# Designing a nanobody against a TNFR-Cys domain-containing protein

The target was a TNFR-Cys domain-containing protein from Nannospalax galili, possibly a single domain of it.

Target sequence: MSATPESLSSCRLDEYRSARHCCKLCPAGEHVGESCVSPHTQGECAKCEPGTFTKSANGLDSCLLCSTCGDDQEMMAECTATRDRICQCRKGHFYHDPESSEICRQCTKCPPETSVLQECSSTADTVCSSAAP

Starting nanobody, numbered sequentially like the target: QVQLVESGGGLVQAGGSLRLSCAASGSISNAMQLGWYRQAPGKQRELVAAITESRRRAYADSVKGRFTLSRDNAKNTVYLQMNSLKPEDTAVYYCNVRLLGQYWGQGTQVTVSS

Modelled complex:
């Protein structure tokens, strides 16, 4: 068995690269406080500050910012140290492509000559029949 | 292995606007979060805005409604549009990419005068 120098780029799957060597990840709900002093060991981990989280093992020097709900959304679950805030579009709206200017769009109202084939849900717009009989 | 280069900082009067850019030299497709931090003299670095894995935007309360985070996939670039700037927004702004570890840019100075 020959040891590979720690400074090489091949960290193990449960490790991250610090400035000098590979370190074991910190658990969910925590971040790196001090990186490891020896290769393949865990450094000091610290709990996420309020308003931040990590949902998985990581090598971050601070936790991720909790998402905020937009004006067209309502909160379904609070952010915790291990889980981001969960937001859902308010009634009458559905989730749309996040690359658009509006993440929640107002549900379509079917025209009078048509009927509702599928009701609007939080993830899909109303589907209307064609106007023809 | 990812290099981050910020640009767009400068001096602006209160109420003005600036647009910061962060160009990444390598793949950031697996990032847990990408965004911007800032550090004012004598203060700790704080998160300003980020795009999460789920592509949601998260903003610090102090900038919500004034700052807008966006990305240009073709240019592998992240932007921070800063409107209605206040003197308390004065800081060095850093681009950050969080993978299993993390990468930082060198920072760009933003100074807001009254």

All structures here were modelled, so every effect on binding is a prediction rather than a measurement.

## The CDR2 and CDR3 loops

The first step was R55→G in the binder's CDR2. The arginine had no assignable contacts, because the starting design lacked a reliable pose. The replacement was predicted to improve binding, and the variant became the current lead. G55 only grazed target P98 and I103, so the benefit probably came from shedding bulk or freeing the backbone.

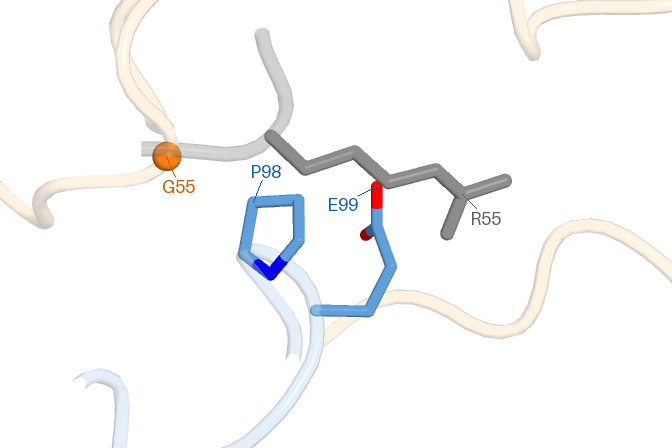
R55→G near target P98 and E99, with the old side chain gray, the new one orange and target residues blue. In every panel, a dashed line is a polar contact in that particular model; some don't hold up in repeat predictions, and the text doesn't count them.

Next came R56→N. This binder arginine lay against target Q73 and I103 and hydrogen-bonded to Q73 and the T68 backbone. Predicted binding was about the same, so the current lead stayed. Asparagine still bonded to target Q73 and now rested on S67, while gains and losses elsewhere may have cancelled.

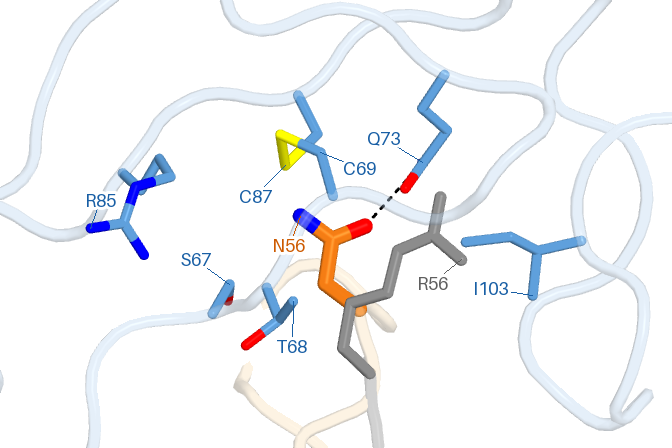
R56→N among target S67, T68, Q73 and I103.

In CDR3, G101→N replaced a glycine that skimmed target G59 and L60. The variant ranked about level and was not kept. Asparagine met target Y16 and bonded to the R17 backbone, but CDR2 lost its hydrogen bonds to target S67, perhaps offsetting the gain.

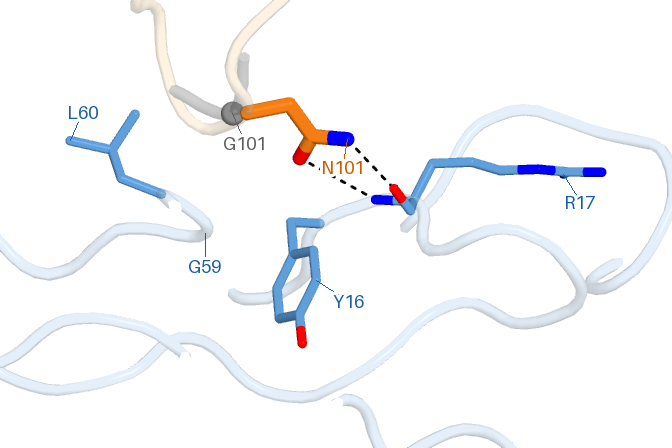
G101→N beside target Y16, R17, G59 and L60.

The following step paired T52→D with R56→K. Binder T52 hydrogen-bonded to target S67, and R56 reached target T68, Q73 and I103. The pair was inferior by the score and gave no dependable pose. Aspartate may have been unwelcome near target D84, or lysine a poor substitute for arginine's branched tip; the two effects could not be separated.

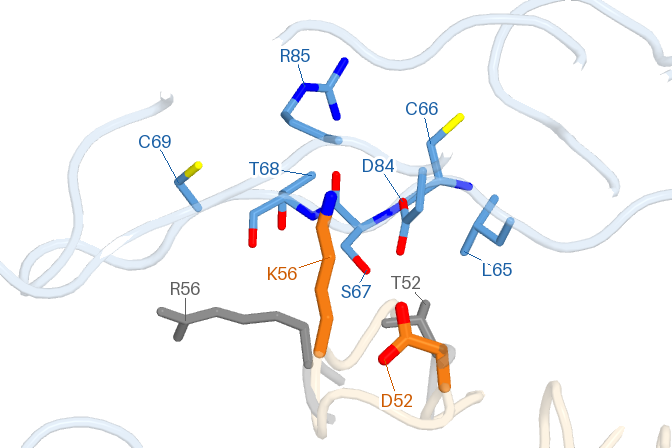
T52→D and R56→K overlaid on the earlier pose, near target S67, T68 and D84.

R57→G removed a binder side chain that hydrogen-bonded to the backbone of target P98 and E99. Expected affinity hardly changed, and the current lead was retained. Glycine made no lasting contact and other CDR2 contacts slipped, although binder Q102 gained a bond to target D61. The arginine therefore appeared dispensable in this design.

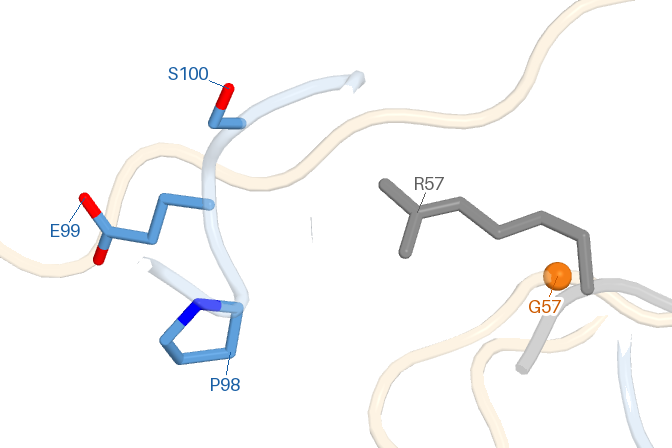
R57→G facing target P98, E99 and S100.

## CDR3 and its neighbouring loops

Binder L99, which only brushed target L60, was changed by L99→I. This was predicted to impair binding, and the model no longer settled on a pose. So light a contact did not explain the result. Isoleucine branches closer to the backbone than leucine and may have disturbed the shape of CDR3.

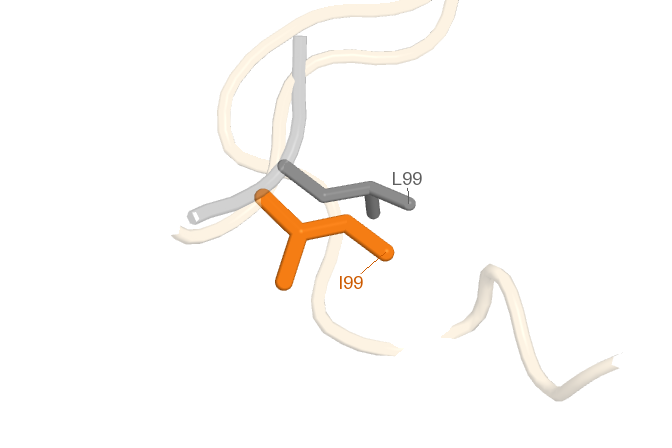
L99→I, with no target residue close enough to be drawn.

R98→G and G101→F were then tried together. Binder R98 lay across target L60 and L64, formed a salt bridge with D61, and hydrogen-bonded to the side chain and backbone of S62; G101 sat lightly by target G59 and L60. The variant ranked worse and had no trustworthy pose. Losing arginine's contacts was a plausible cause, though the bulky phenylalanine could also have contributed.

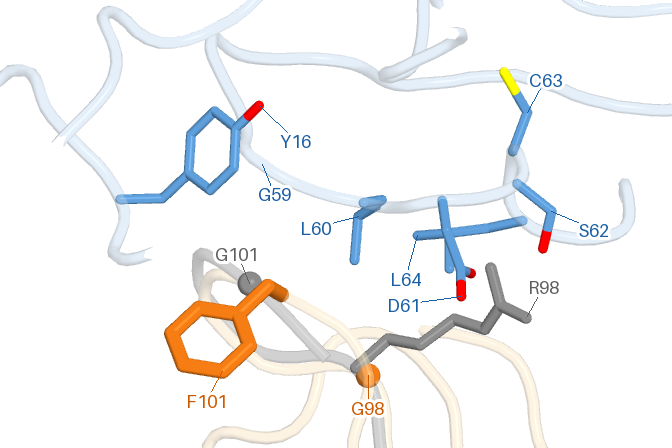
R98→G and G101→F by target Y16 and the G59–L64 loop.

R98→Q changed that same arginine alone, at its site on target L60, D61, S62 and L64. Predicted binding was much weaker, again without a reliable pose. Glutamine can donate hydrogen bonds but is shorter and neutral. This site therefore seemed to need both arginine's reach across the leucines and its charge opposite the aspartate.

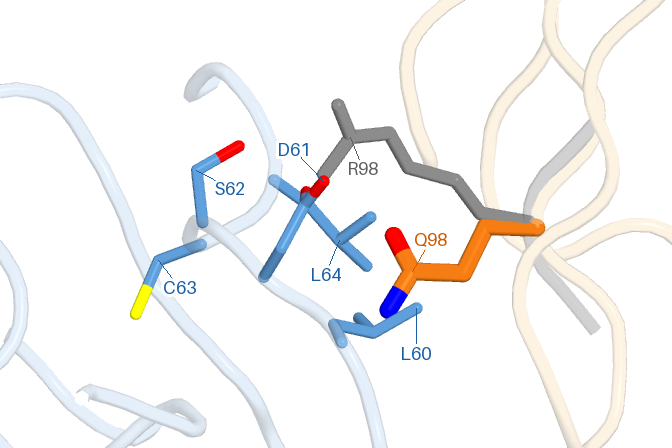
R98→Q overlaid on the earlier pose, beside target L60, D61, S62 and L64.

Another step combined Q33→G in CDR1 with R57→D. Binder Q33 rested on target L64 and bonded to the L65 backbone, while R57 bonded to the backbone of target P98 and E99. The pair was expected to reduce affinity sharply, and no clear pose emerged. Removing R57 had been tolerated, so the likelier causes were the missing glutamine, a new negative charge near target E99, or both.

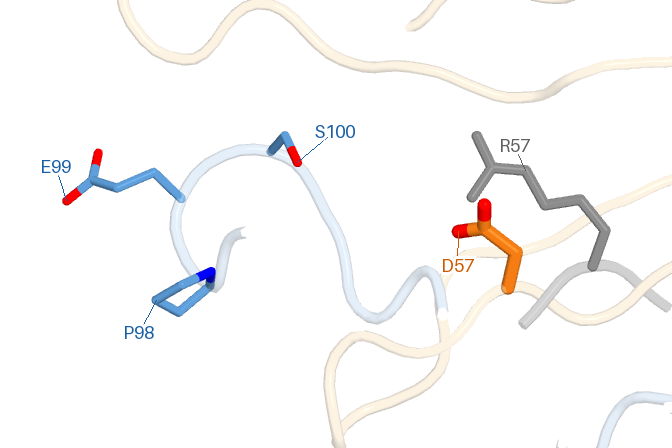
R57→D near target P98, E99 and S100.

R57→G returned alongside L99→P, altering the binder's backbone contacts with target P98 and E99 and its faint touch on L60. This variant ranked far worse and could not be placed with confidence. Since R57→G alone had been neutral, suspicion fell on proline, which restricts the backbone and might have displaced the adjacent binder R98.

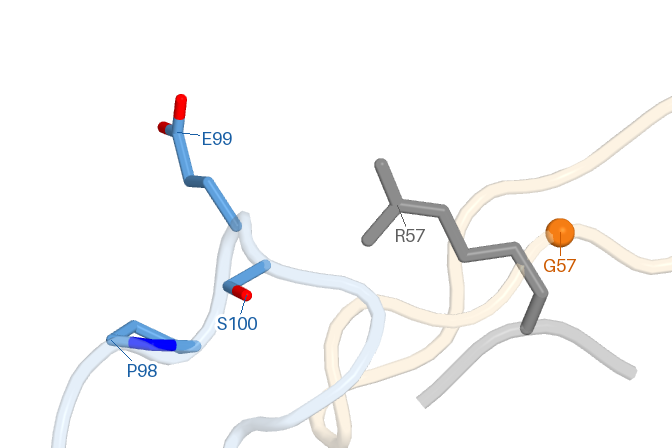
R57→G opposite target P98, E99 and S100.

## Polar contacts and their surroundings

E53→D shortened a CDR2 side chain that lay against target K55 and formed a salt bridge with it. The variant was comparable by the score and was set aside. Aspartate preserved the bridge while contacts elsewhere rearranged, suggesting that either acid could serve this lysine.

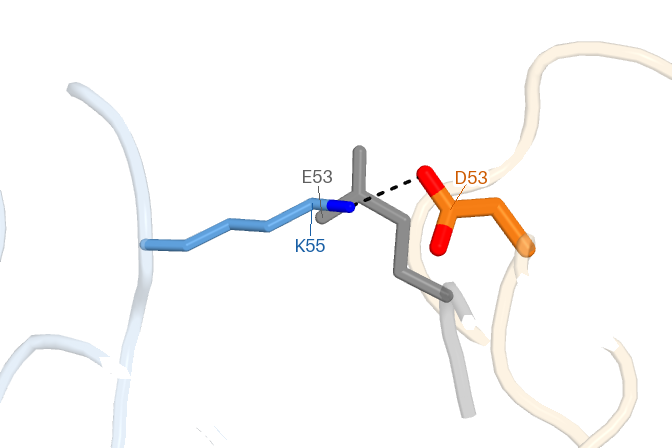
E53→D beside target K55, with the old binder overlaid on the new pose.

The next replacements were A58→N and Q102→S. Binder A58 just reached target L65, whereas Q102 leaned on target L60 and D61 and bonded to the D61 backbone. Together they were predicted to improve binding greatly, and both entered the current lead. S102 bonded to the side chain and backbone of target D61, and binder W104 gained a bond to D61 too. N58 only skirted target L65, C66 and T68. A better fit around D61 was a plausible explanation, but neither replacement was tested alone.

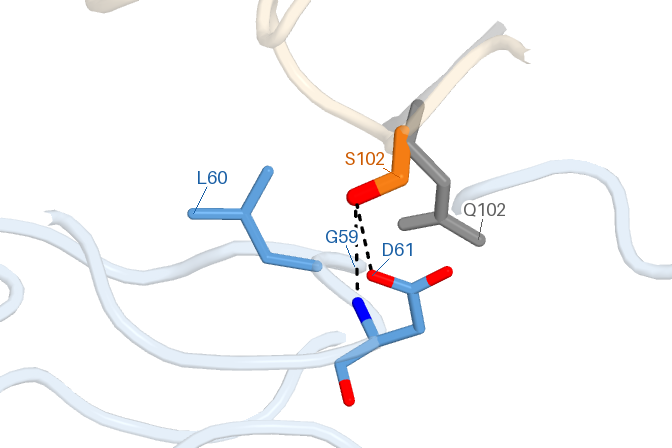
Q102→S next to target G59, L60 and D61.

S54→A was then paired with L100→E. Binder S54 hydrogen-bonded to target S67; L100 rested on target L25 and shared a backbone-to-backbone bond with G59. Predicted binding was weaker, so both were dropped. Alanine lacked the hydroxyl needed for its bond, and glutamate only grazed target G59 and L60. Either the lost bond or a charge at a hydrophobic contact could have been responsible.

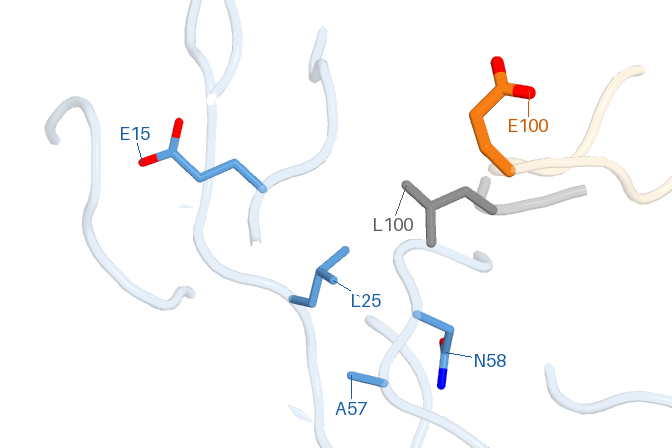
L100→E near target E15, L25, A57 and N58.

G55→P and L99→I altered binder residues that made only glancing contact, with target P98 and L60 respectively. The combination ranked worse than the current lead. Proline did nestle against target Y95 and P98, but isoleucine held no persistent contact. L99→I had already been unfavourable alone in an earlier design, so proline's own effect remained uncertain.

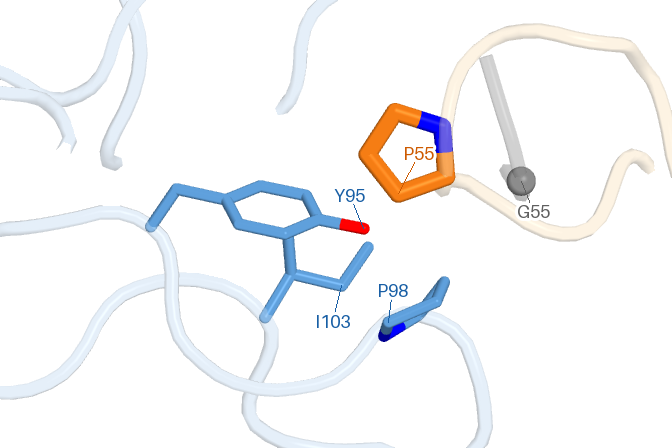
G55→P among target Y95, P98 and I103.

R56→N was revisited in the current lead, where the arginine now only brushed target T68, Q73 and I103. This time it was expected to enhance affinity and was carried forward. Asparagine rested on target S67 and bonded to Q73 and the T68 backbone, and binder N58 also gained a bond to that backbone. The arginine probably had less to offer than before, which would explain how one replacement could be neutral in one setting and helpful in another.

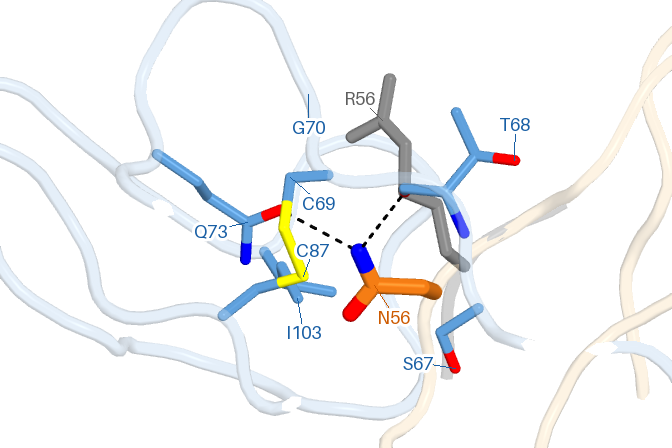
R56→N beside target S67, T68 and Q73.

## Side-chain packing across the loops

M32→L in CDR1 was combined with G101→V. Binder M32 lay on target L60 and L64, and G101 still skimmed target G59 and L60. Predicted binding was stronger, and both replacements joined the current lead. Leucine kept only the contact with target L64, while valine fitted against Y16 and G59. Covering the tyrosine with a small nonpolar group may have helped, although the leucine's share was unknown.

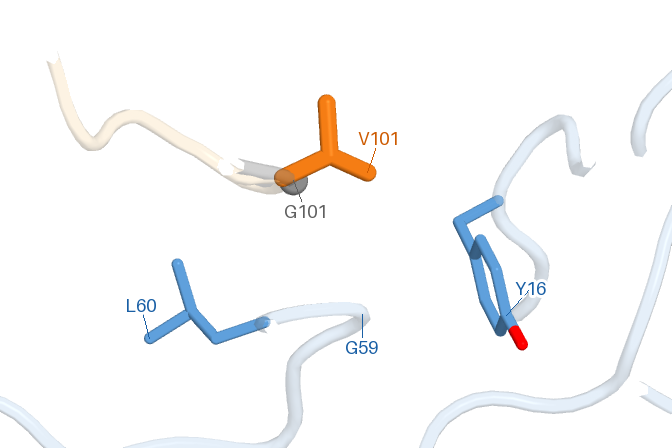
G101→V near target Y16, G59 and L60.

T52→E lengthened a binder residue that touched and hydrogen-bonded to target S67. It was inferior by the score and was discarded. Glutamate kept those contacts, but binder Q33 lost its packing on target L65, N56 came off S67, and N58 lost its bond to the T68 backbone. Its size, or its charge near target D84, may have unsettled these neighbours; the earlier aspartate variant was consistent with a charge effect.

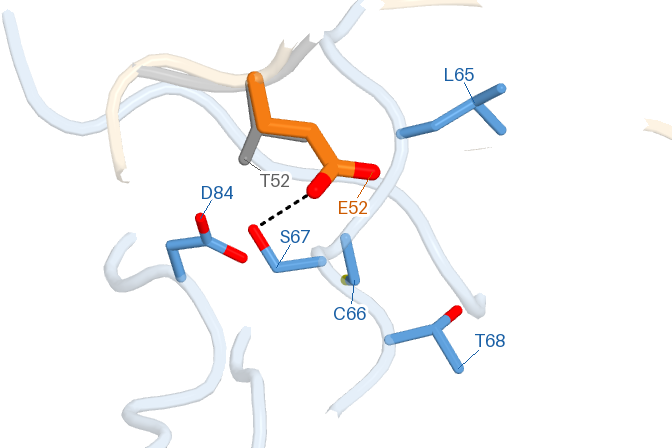
T52→E among target L65, S67, T68 and D84.

## What the target wants

The best design carried M32→L, R55→G, R56→N, A58→N, G101→V and Q102→S. It ranked far better than the start and had a confidently predicted interface.

Best design: QVQLVESGGGLVQAGGSLRLSCAASGSISNALQLGWYRQAPGKQRELVAAITESGNRNYADSVKGRFTLSRDNAKNTVYLQMNSLKPEDTAVYYCNVRLLVSYWGQGTQVTVSS

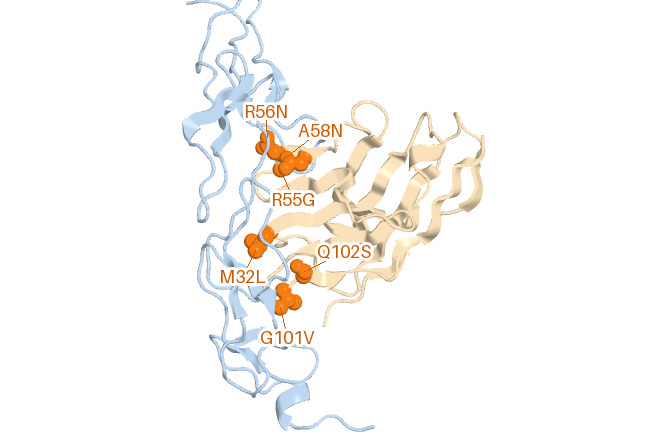
The whole complex, with the target pale blue, the binder pale orange and side chains differing from the start as orange spheres.

The predictions favored a binder built around the target's G59–T68 loop. The clearest requirement was arginine at binder position 98, spanning target L60 and L64 and pairing with D61, which also accepted bonds from binder S102 and W104. Nonpolar side chains suited the nearby surface: binder L32 on target L64, L47 on L65, L100 on Y16 and L25, and V101 on Y16. Binder Q33 both packed on this loop and bonded to its backbone.

In CDR2, the predictions favored small, neutral, polar residues: binder T52, S54, N56 and N58 bonded along target C66–T68, with N56 also reaching Q73. Glycine suited binder position 55, and either acid served at 53, opposite target K55. Binder R57 contacted the target's P98–S100 backbone but had been dispensable in an earlier design.

The changes to avoid were replacing binder R98, exchanging L99 for isoleucine or proline, and placing an acid at 52. Acids at binder positions 57 and 100, and the loss of Q33 or the S54 hydroxyl, were also suspect, though each appeared only alongside another replacement.